# Tuning a minibinder against a CNP1-like protein

The target was a CNP1-like family protein from Polynucleobacter.

Target sequence: MKAPFNLVIQFACIASLALTSNFSFGQRLFQSTLIKEEAKPVEMTEVELPKPFKKGDLTPFVPSESSSIKFFIDKESISFINHDEVRLTVVTFNESEKYQGIYIGFRCDEYEFRQYGFLDDGVWRRPAALDWRKIPKPGYNQYVAFLARYSTCQGGGAVLGKTKLLEGLTGVRKEFE

Starting binder: MEYEELKKEVAIIPLSKGNQIVQVRRYLRHKKTGKVIEVETTFFYDADTGKYSKIQEMIRDLN

Predicted starting complex, target first:
């Protein structure tokens, strides 16, 4: 029997979601790298997390003009580590002004990034792993690639200071649409 | 362009106040070229409005 088109149209219906992907117990095969899912404390090698952002310290940037998500950097979270790594908090807002923050380190010589924390409702949570990952290709709202290209790693190495970092946040970038 | 889906993985990460991060990872093969890509889409689910917002999409070549 063919899967009815009505089932696809009613995908927002609870029953349809339960049958296809979101409610199958065996279909959750990977852990998210954004948030540590297990409650066990593992804080033996921790990077110091910045204070949660203040609205007055937010500087906007636009990875994709078509996005309904607003993107900001917390200017007061910017840190330069060992002349190789640049760290900062990215803050996002949805249309209802709910926010999330992500504390990210950029290692420009290797062209890699990693995430140190996720800010949810004023509280930092740590990721499951601190592995360095390749900075991705440009793409829709790919803010990691955007920041690496135009801000934190703009000259091929770590940007030389906060002023230059912030100056790179402007301009039209078609490859991110 | 004709891609076939090889695999799909979904992670739902609960947040405060009923909000969620939803990550969907799709593995796709181009039918003509055999190119395999991973597409990972990250959504924020707003529990007050019931809306999903696409935060970002990450595409990686696998072969």
């Amino acid at each position: 029997m063919k899967a009815p088109f009505n089932l696809v149209i009613q995908f927002a219906c609870i029953a349809s979601l339960a049958l296809t992907s979101n409610f199958s117990f065996g279909q959750r095969l990977f852990q998210s790298t954004l948030i540590k899912e297990e409650a066990k404390p593992v804080e033996m090698t921790e990077v110091e997390l910045p204070k949660p952002f203040k609205k007055g310290d937010l500087t906007p940037f636009v990875p994709s003009e078509s996005s309904s998500i607003k993107f900001f950097i917390d200017k007061e979270s910017i840190s330069f580590i060992n002349h190789d790594e640049v760290r900062l908090t990215v803050v996002t807002f949805n249309e209802s002004e709910k926010y999330q923050g992500i504390y990210i380190g950029f290692r420009c010589d290797e062209y890699e990034f990693r995430q140190y924390g996720f800010l949810d409702d004023g509280v930092w949570r740590r990721p499951a792993a601190l592995d360095w990952r390749k900075i991705p290709k440009p793409g829709y709202n790919q803010y990691v690639a955007f920041l690496a290209r135009y801000s934190t790693c703009q000259g091929g190495g770590a940007v030389l200071g906060k002023t230059k970092l912030l100056e790179g946040l402007t301009g039209v970038r078609k490859e991110f649409e | 362009m004709e891609y076939e889906e090889l695999k799909k993985e979904v992670a739902i990460i609960p947040l405060s106040k009923g909000n969620q991060i939803v990550q969907v990872r799709r593995y796709l093969r181009h039918k003509k070229t055999g190119k395999v890509i991973e597409v990972e889409t990250t959504f924020f689910y707003d529990a007050d409005t019931g809306k999903y917002s696409k935060i970002q999409e990450m595409i990686r070549d696998l072969n």

Every structure and binding effect described here was predicted by computer, not measured at the bench.

## Design 1: R25F and F44W

Binder Arg25, on strand 2, lay against target Phe30, while binder Phe44, on strand 3, rested on target Asn94, Lys98 and Gln100. The predicted affinity of the R25F/F44W variant came out far behind that of the template (the best design so far, here the starting binder). No reliable binding mode emerged, and the two swaps could not be judged separately.

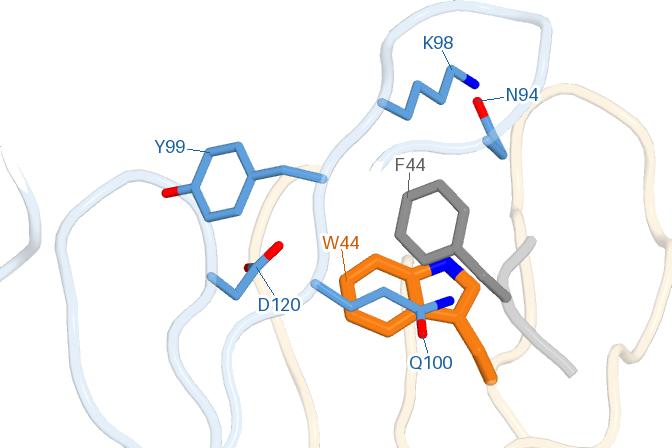
F44W near target Asn94, Lys98 and Gln100, with the old side chain gray, the new one orange and target residues blue. Each close-up shows one of several predicted models, with close polar atoms joined by dashes; the text goes by what most predictions agree on, which may be fewer bonds.

## Design 2: D46Y and I55E

Binder Asp46, on strand 3, hydrogen-bonded to target Asn94 and formed a salt bridge with target Lys98. Binder Ile55, on strand 4, had a backbone hydrogen bond to target Asn141. Due to D46Y and I55E, the modelled interaction was severely undermined. The binder's placement became uncertain, possibly in part because tyrosine could not replace the aspartate's charge.

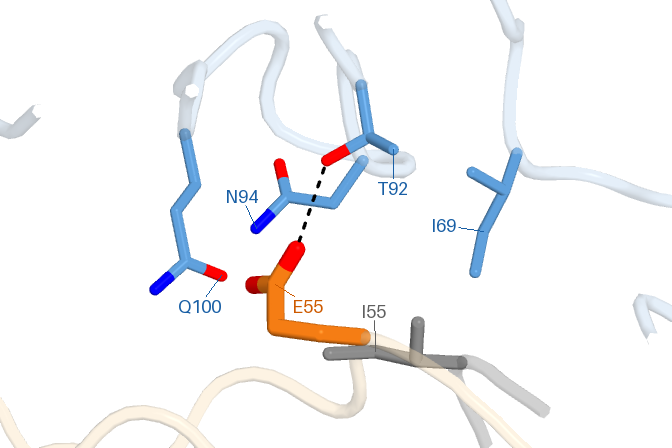
I55E with target Ile69, Thr92, Asn94 and Gln100.

## Design 3: L15F and I55A

L15F enlarged a strand 1 leucine that touched target Phe118 and Asp120, and I55A trimmed the residue bonded to target Asn141. The computed effect on binding, judged against the template, was a large reduction. Crowding at one site or lost bulk at the other was plausible, but there was no trustworthy complex to check.

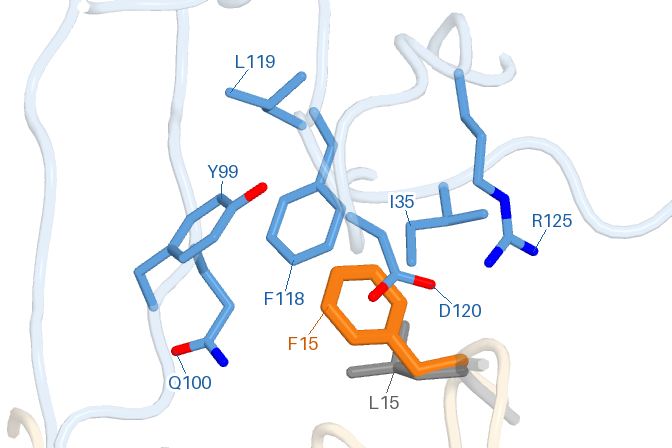
L15F laid onto the template's pose, near target Phe118 and Asp120.

## Design 4: F44V and Q56S

F44V removed the ring beside target Lys98. Q56S shortened a strand 4 glutamine that leaned on target Asn141 and Tyr143 and hydrogen-bonded to target Gln142. In silico, affinity declined steeply relative to the template. The binder found no clear seat, perhaps because the shorter side chains could not reach those partners.

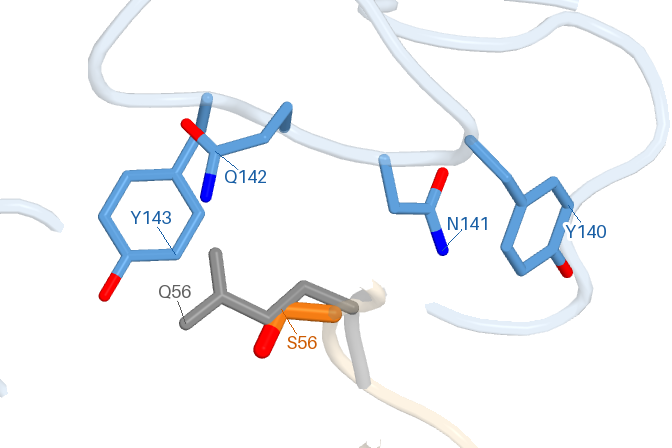
Q56S laid onto the template's pose, beside target Tyr140 through Tyr143.

## Design 5: K51R and D61I

On the binder's strand 4, Lys51 had no consistent partner, whereas Asp61 formed a salt bridge with target Lys137. With K51R and D61I, the binder's predicted hold loosened greatly, leaving no dependable structure. Isoleucine could not have kept the salt bridge, though neither swap was tested alone.

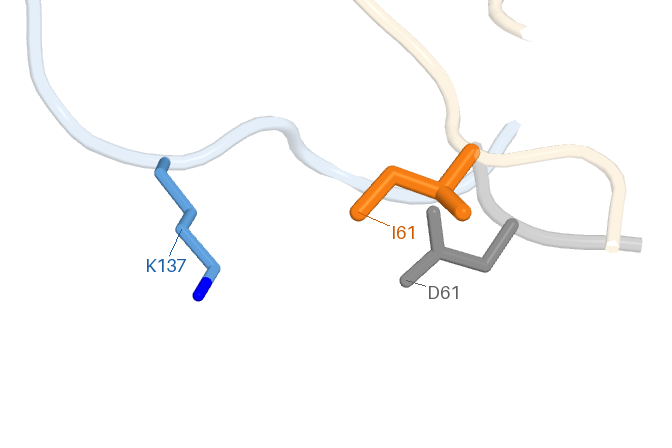
D61I beside target Lys137.

## Design 6: A11L

Binder Ala11, on strand 1, sat against target Phe30. Set against the template, the A11L variant came out far behind in computed affinity. Leucine may have been too bulky there, but the complex was too uncertain to show a clash.

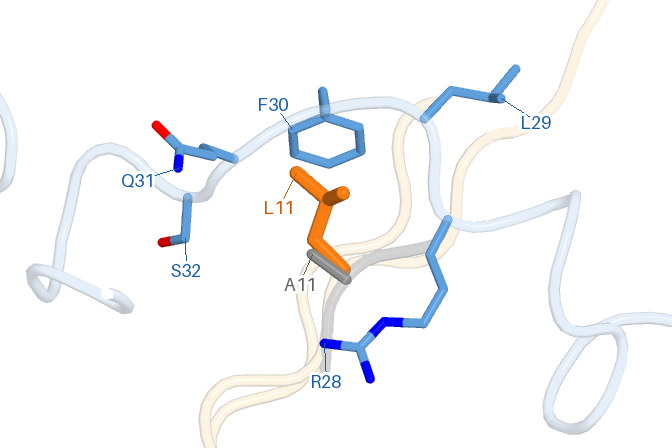
A11L laid onto the template's pose, near target Arg28 through Ser32.

## Design 7: F44W

This design changed only binder Phe44, the ring on target Asn94, Lys98 and Gln100. Due to F44W, the predicted interaction was undermined.

Tryptophan kept those neighbours and added target Thr92 and Tyr99, but the binder shifted. It gained some contacts elsewhere, while its Leu15 and Ile21 both left target Phe118. That lost hydrophobic packing may have outweighed the gains.

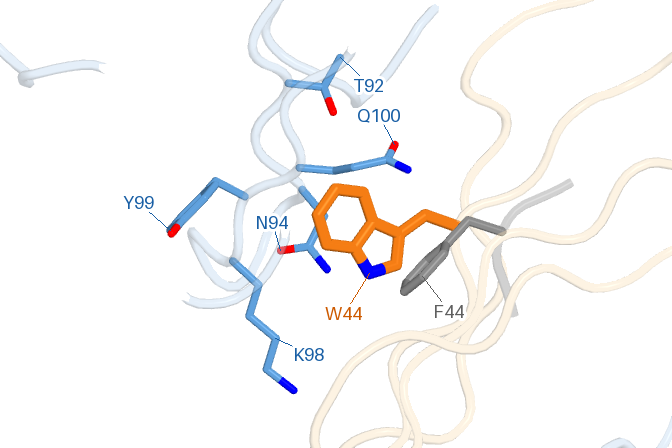
F44W among target Thr92, Asn94, Lys98, Tyr99 and Gln100.

## Design 8: F44Q and Q56I

F44Q put an amide in place of the ring against target Lys98, and Q56I removed the amide bonded to target Gln142. The expected effect on binding was a sharp reduction from the template. No convincing arrangement appeared, and either the lost aromatic surface or the lost hydrogen bond could have contributed.

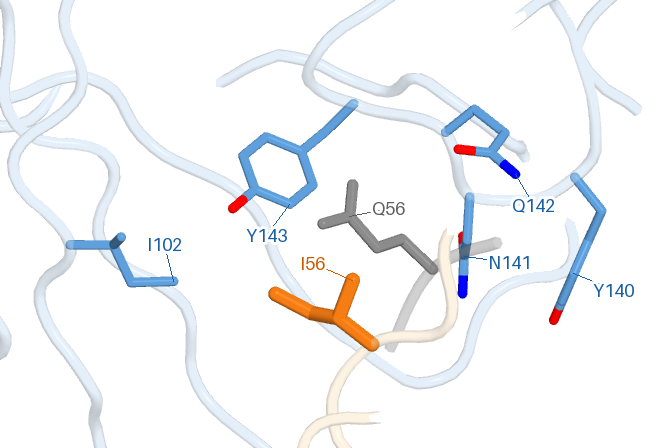
Q56I near target Asn141, Gln142 and Tyr143.

## Design 9: M1S and F44W

Binder Met1, in the N-terminal loop, made no lasting target contact, and binder Phe44 still lay on target Asn94, Lys98 and Gln100. In silico, the M1S/F44W variant's affinity improved over the template, and both swaps were carried forward.

Trp44 kept the old contacts and spread onto target Ile69, Thr92, Phe93 and Tyr99. As the binder shifted, its Ile21 moved from target Phe118 to Gln100, its Asp46 gained a hydrogen bond to target Ser96, and its Ile55 met target Ile69. Unlike in design 7, binder Leu15 stayed on target Phe118.

The broad indole ring probably suited this partly polar surface when seated this way. Yet only M1S separated this design from design 7, and Ser1 had no steady partner either, so the contacts did not explain its influence.

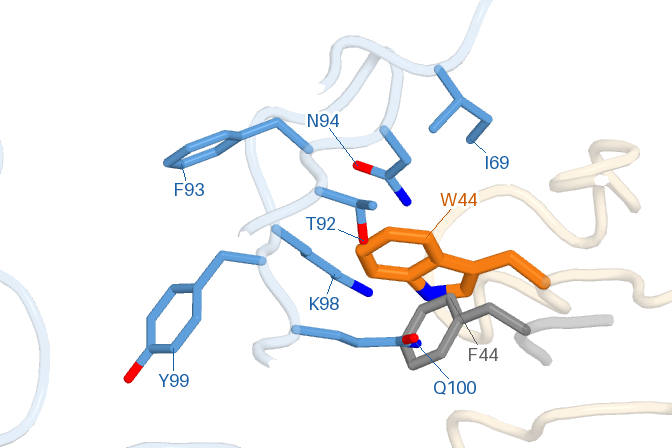
F44W with target Ile69, Thr92 through Asn94, and Lys98 through Gln100.

## Design 10: M58V

Binder Met58, on strand 4, rested on target Pro136. With M58V, the modelled hold loosened drastically compared with the new template. The binder took a different pose, with Val58 against target Phe113 instead. Short, branched valine probably lacked the reach to touch Pro136 in the earlier arrangement.

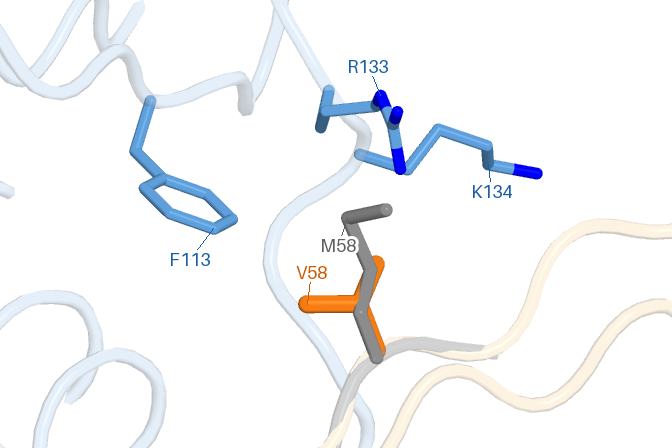
M58V near target Phe113, Arg133 and Lys134, with the old binder laid onto the new pose.

## Design 11: D46G

Binder Asp46 now hydrogen-bonded to target Asn94 and Ser96 and paired with target Lys98. The D46G variant's predicted affinity fell far behind the template's, with no well-defined complex. Glycine removed the side chain behind that polar network and may also have made the strand floppier.

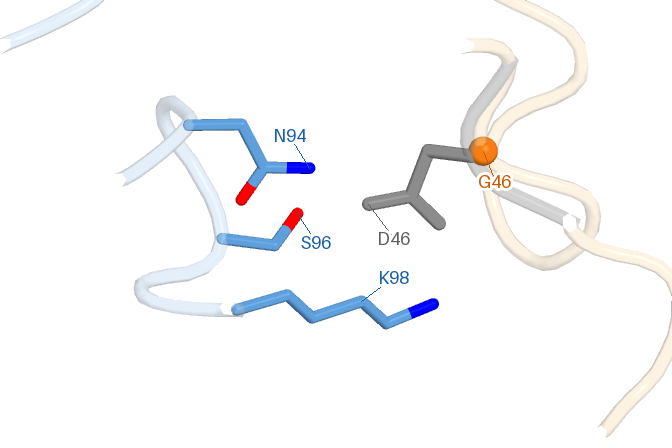
D46G laid onto the template's pose, beside target Asn94, Ser96 and Lys98.

## Design 12: R60F

Binder Arg60, on strand 4, sat close to another positive residue, target Arg133. Due to R60F, the computed interaction was reinforced, and this design became the template.

Phe60 settled on target Pro136, and the binder shifted so that its Met58 also reached target Phe113. The swap likely helped both by removing charge repulsion and by offering proline an aromatic ring, a commonly favorable pairing.

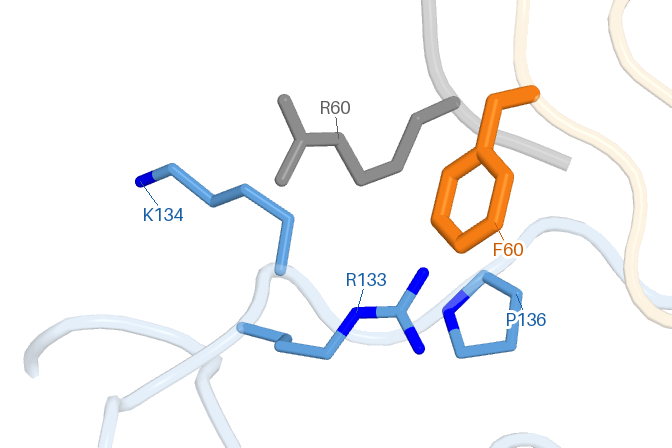
R60F with target Arg133, Lys134 and Pro136.

## Design 13: K8I and I21L

Binder Lys8, on strand 1, grazed target Gln10, and binder Ile21, on strand 2, lay against target Gln100. The predicted effect of K8I and I21L on binding was about neutral, so the template stayed. Ile8 only brushed target Leu17, while Leu21 switched to target Phe118, apparently trading contacts of similar worth.

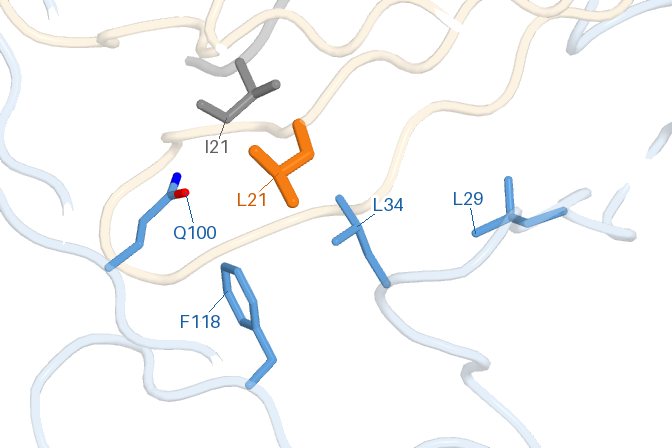
I21L near target Gln100 and Phe118.

## Design 14: Q23M and W44Y

Binder Gln23, on strand 2, had no regular partner in this template, while binder Trp44 covered the target patch from Ile69 across to Gln100. In silico, the Q23M/W44Y variant's affinity declined sharply.

Met23 found target Leu34 and Phe118, but Tyr44 retained only target Lys98. Despite other new contacts, the shifted binder lost its Leu15 packing on target Phe118 and hydrogen bonds to target Lys98 and Asn94. The smaller ring was a likely contributor, though it was not tested alone.

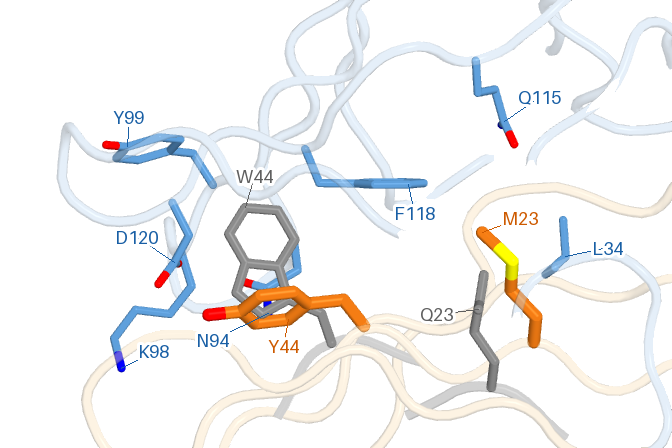
W44Y and Q23M with target Leu34, Asn94, Lys98 and Phe118.

## Design 15: R25F

Binder Arg25 had touched target Phe30 at the start but no longer held any stable contact. With R25F, the expected hold on the target was essentially unchanged, and the swap was not kept. The binder moved, but Phe25 found no lasting partner either, which probably explained the tolerance.

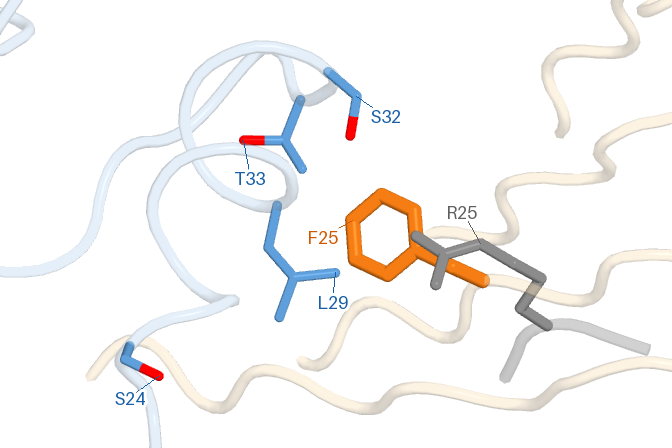
R25F near target Ser24, Leu29, Ser32 and Thr33.

## Design 16: W44L

W44L replaced the indole lying on target Ile69, Phe93, Tyr99 and their neighbours. The variant's modelled affinity came out far behind the template's, and the binder could not be placed reliably. This suggested that the site needed a broad, flat ring and that hydrophobicity alone was insufficient.

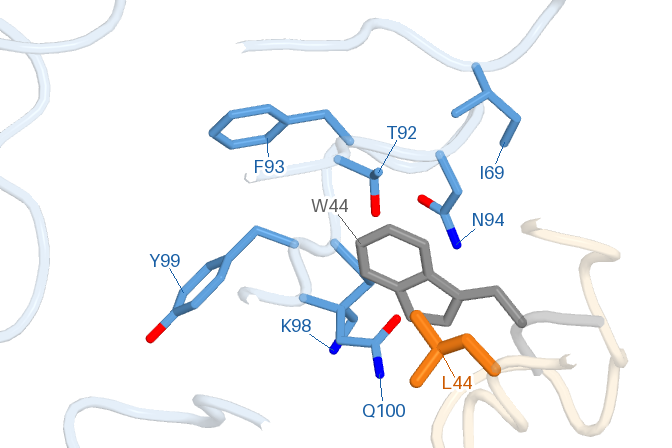
W44L among target Ile69, Phe93, Lys98 and Tyr99.

## Design 17: A11R and I55T

Binder Ala11 by now lacked a steady contact, and binder Ile55 retained its backbone bond to target Asn141. Due to A11R and I55T, the predicted interaction was badly undermined.

Arg11 gained no partner and Thr55 kept the bond, so local contacts did not explain the drop. The binder slid, making new contacts elsewhere but separating its Leu15, Asn19 and Trp44 from target Phe118, Lys98 and Ile69, respectively.

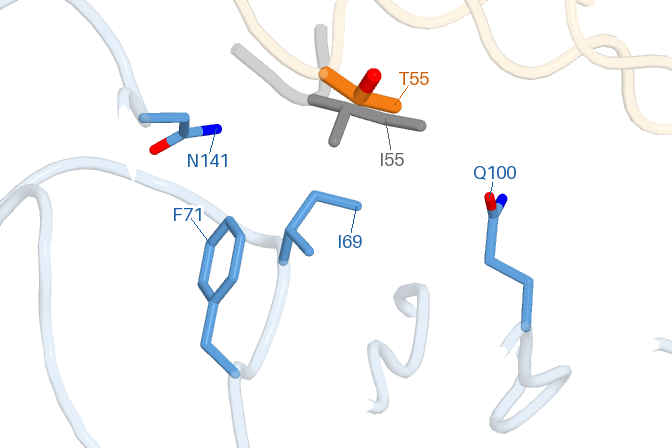
I55T with target Ile69, Phe71, Gln100 and Asn141.

## Design 18: I13T and R25A

Binder Ile13, on strand 1, only skimmed target Arg125, and binder Arg25 had no persistent contact. The computed effect of I13T and R25A on binding was a large reduction.

The new residues made only glancing contacts, but the pose moved and binder Trp44 lost target Ile69. The smaller side chains may have changed how the binder's own sheet was supported.

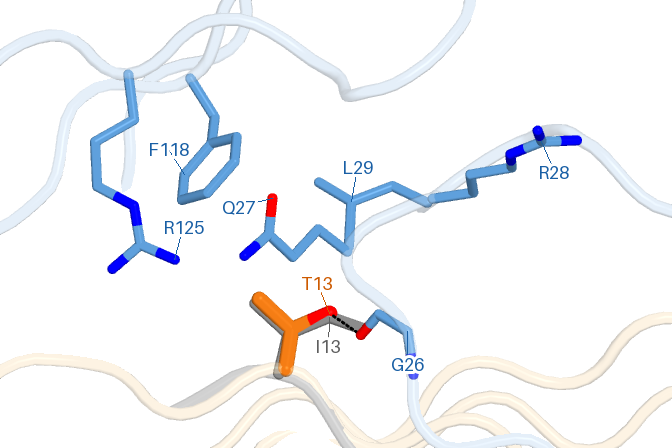
I13T near target Phe118 and Arg125, with the old binder laid onto the new pose.

## Design 19: Q56M

Binder Gln56 lay against target Asn141 and Tyr143 and hydrogen-bonded to target Gln142. In silico, the Q56M variant's affinity declined relative to the template.

Methionine preserved the packing but not the hydrogen bond. The pose shifted, and a new salt bridge from binder Glu38 to target Arg133 apparently did not compensate, suggesting that glutamine's polar tip mattered.

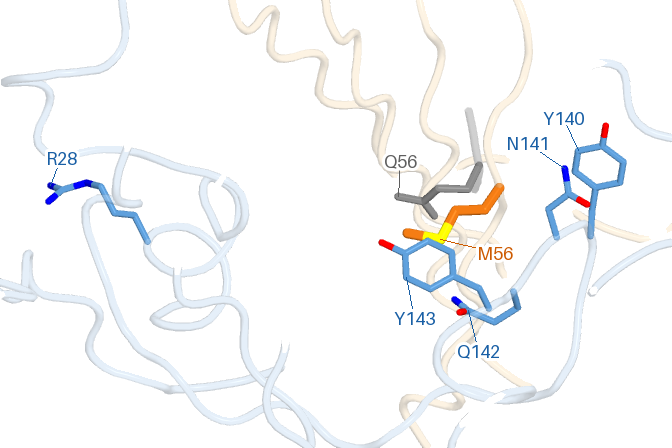
Q56M beside target Asn141, Gln142 and Tyr143.

## What the predictions favored

The best overall was design 12, carrying M1S, F44W and R60F. Its predicted binding was far better than the starting binder's, and its interface was modelled with confidence.

Final binder: SEYEELKKEVAIIPLSKGNQIVQVRRYLRHKKTGKVIEVETTFWYDADTGKYSKIQEMIFDLN

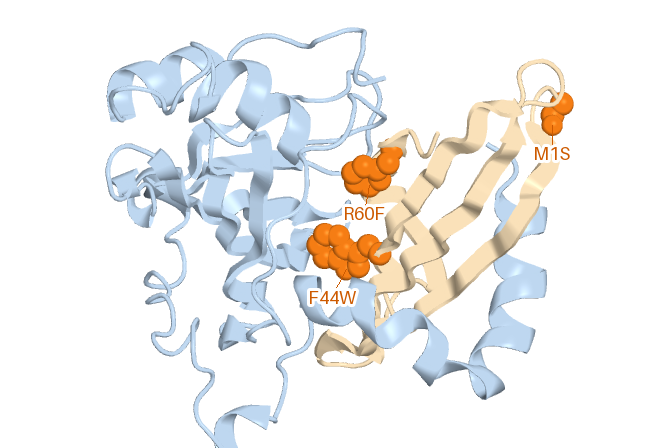
The whole final complex, with the target pale blue, the binder pale orange and the side chains that differ from the start as orange spheres.

On the binder's strand 3, the predictions favored a broad aromatic at position 44, although tryptophan beat phenylalanine only alongside M1S. Next to it they favored aspartate at 46, engaging target Asn94, Ser96 and Lys98. Binder Asn19 and Asp48 also held that lysine.

The binder's strand 4 made backbone hydrogen bonds from Glu57 and Ile59 to target Tyr140 and Lys137. Along it, the models preferred a hydrogen-bonding glutamine at 56, a long hydrophobic side chain at 58 and an aromatic at 60, the last two against target Pro136. Binder Ile55, the Asp61 salt bridge to target Lys137, and binder Leu15 on target Phe118 also looked worth keeping, though they were changed only in paired swaps.

The predictions argued against shrinking binder positions 44 or 58, stripping the polar groups from 46 or 56, and placing positive charge beside target Arg133. Even swaps at the fringe called for caution, since some designs changed there shifted the binder and lost central contacts.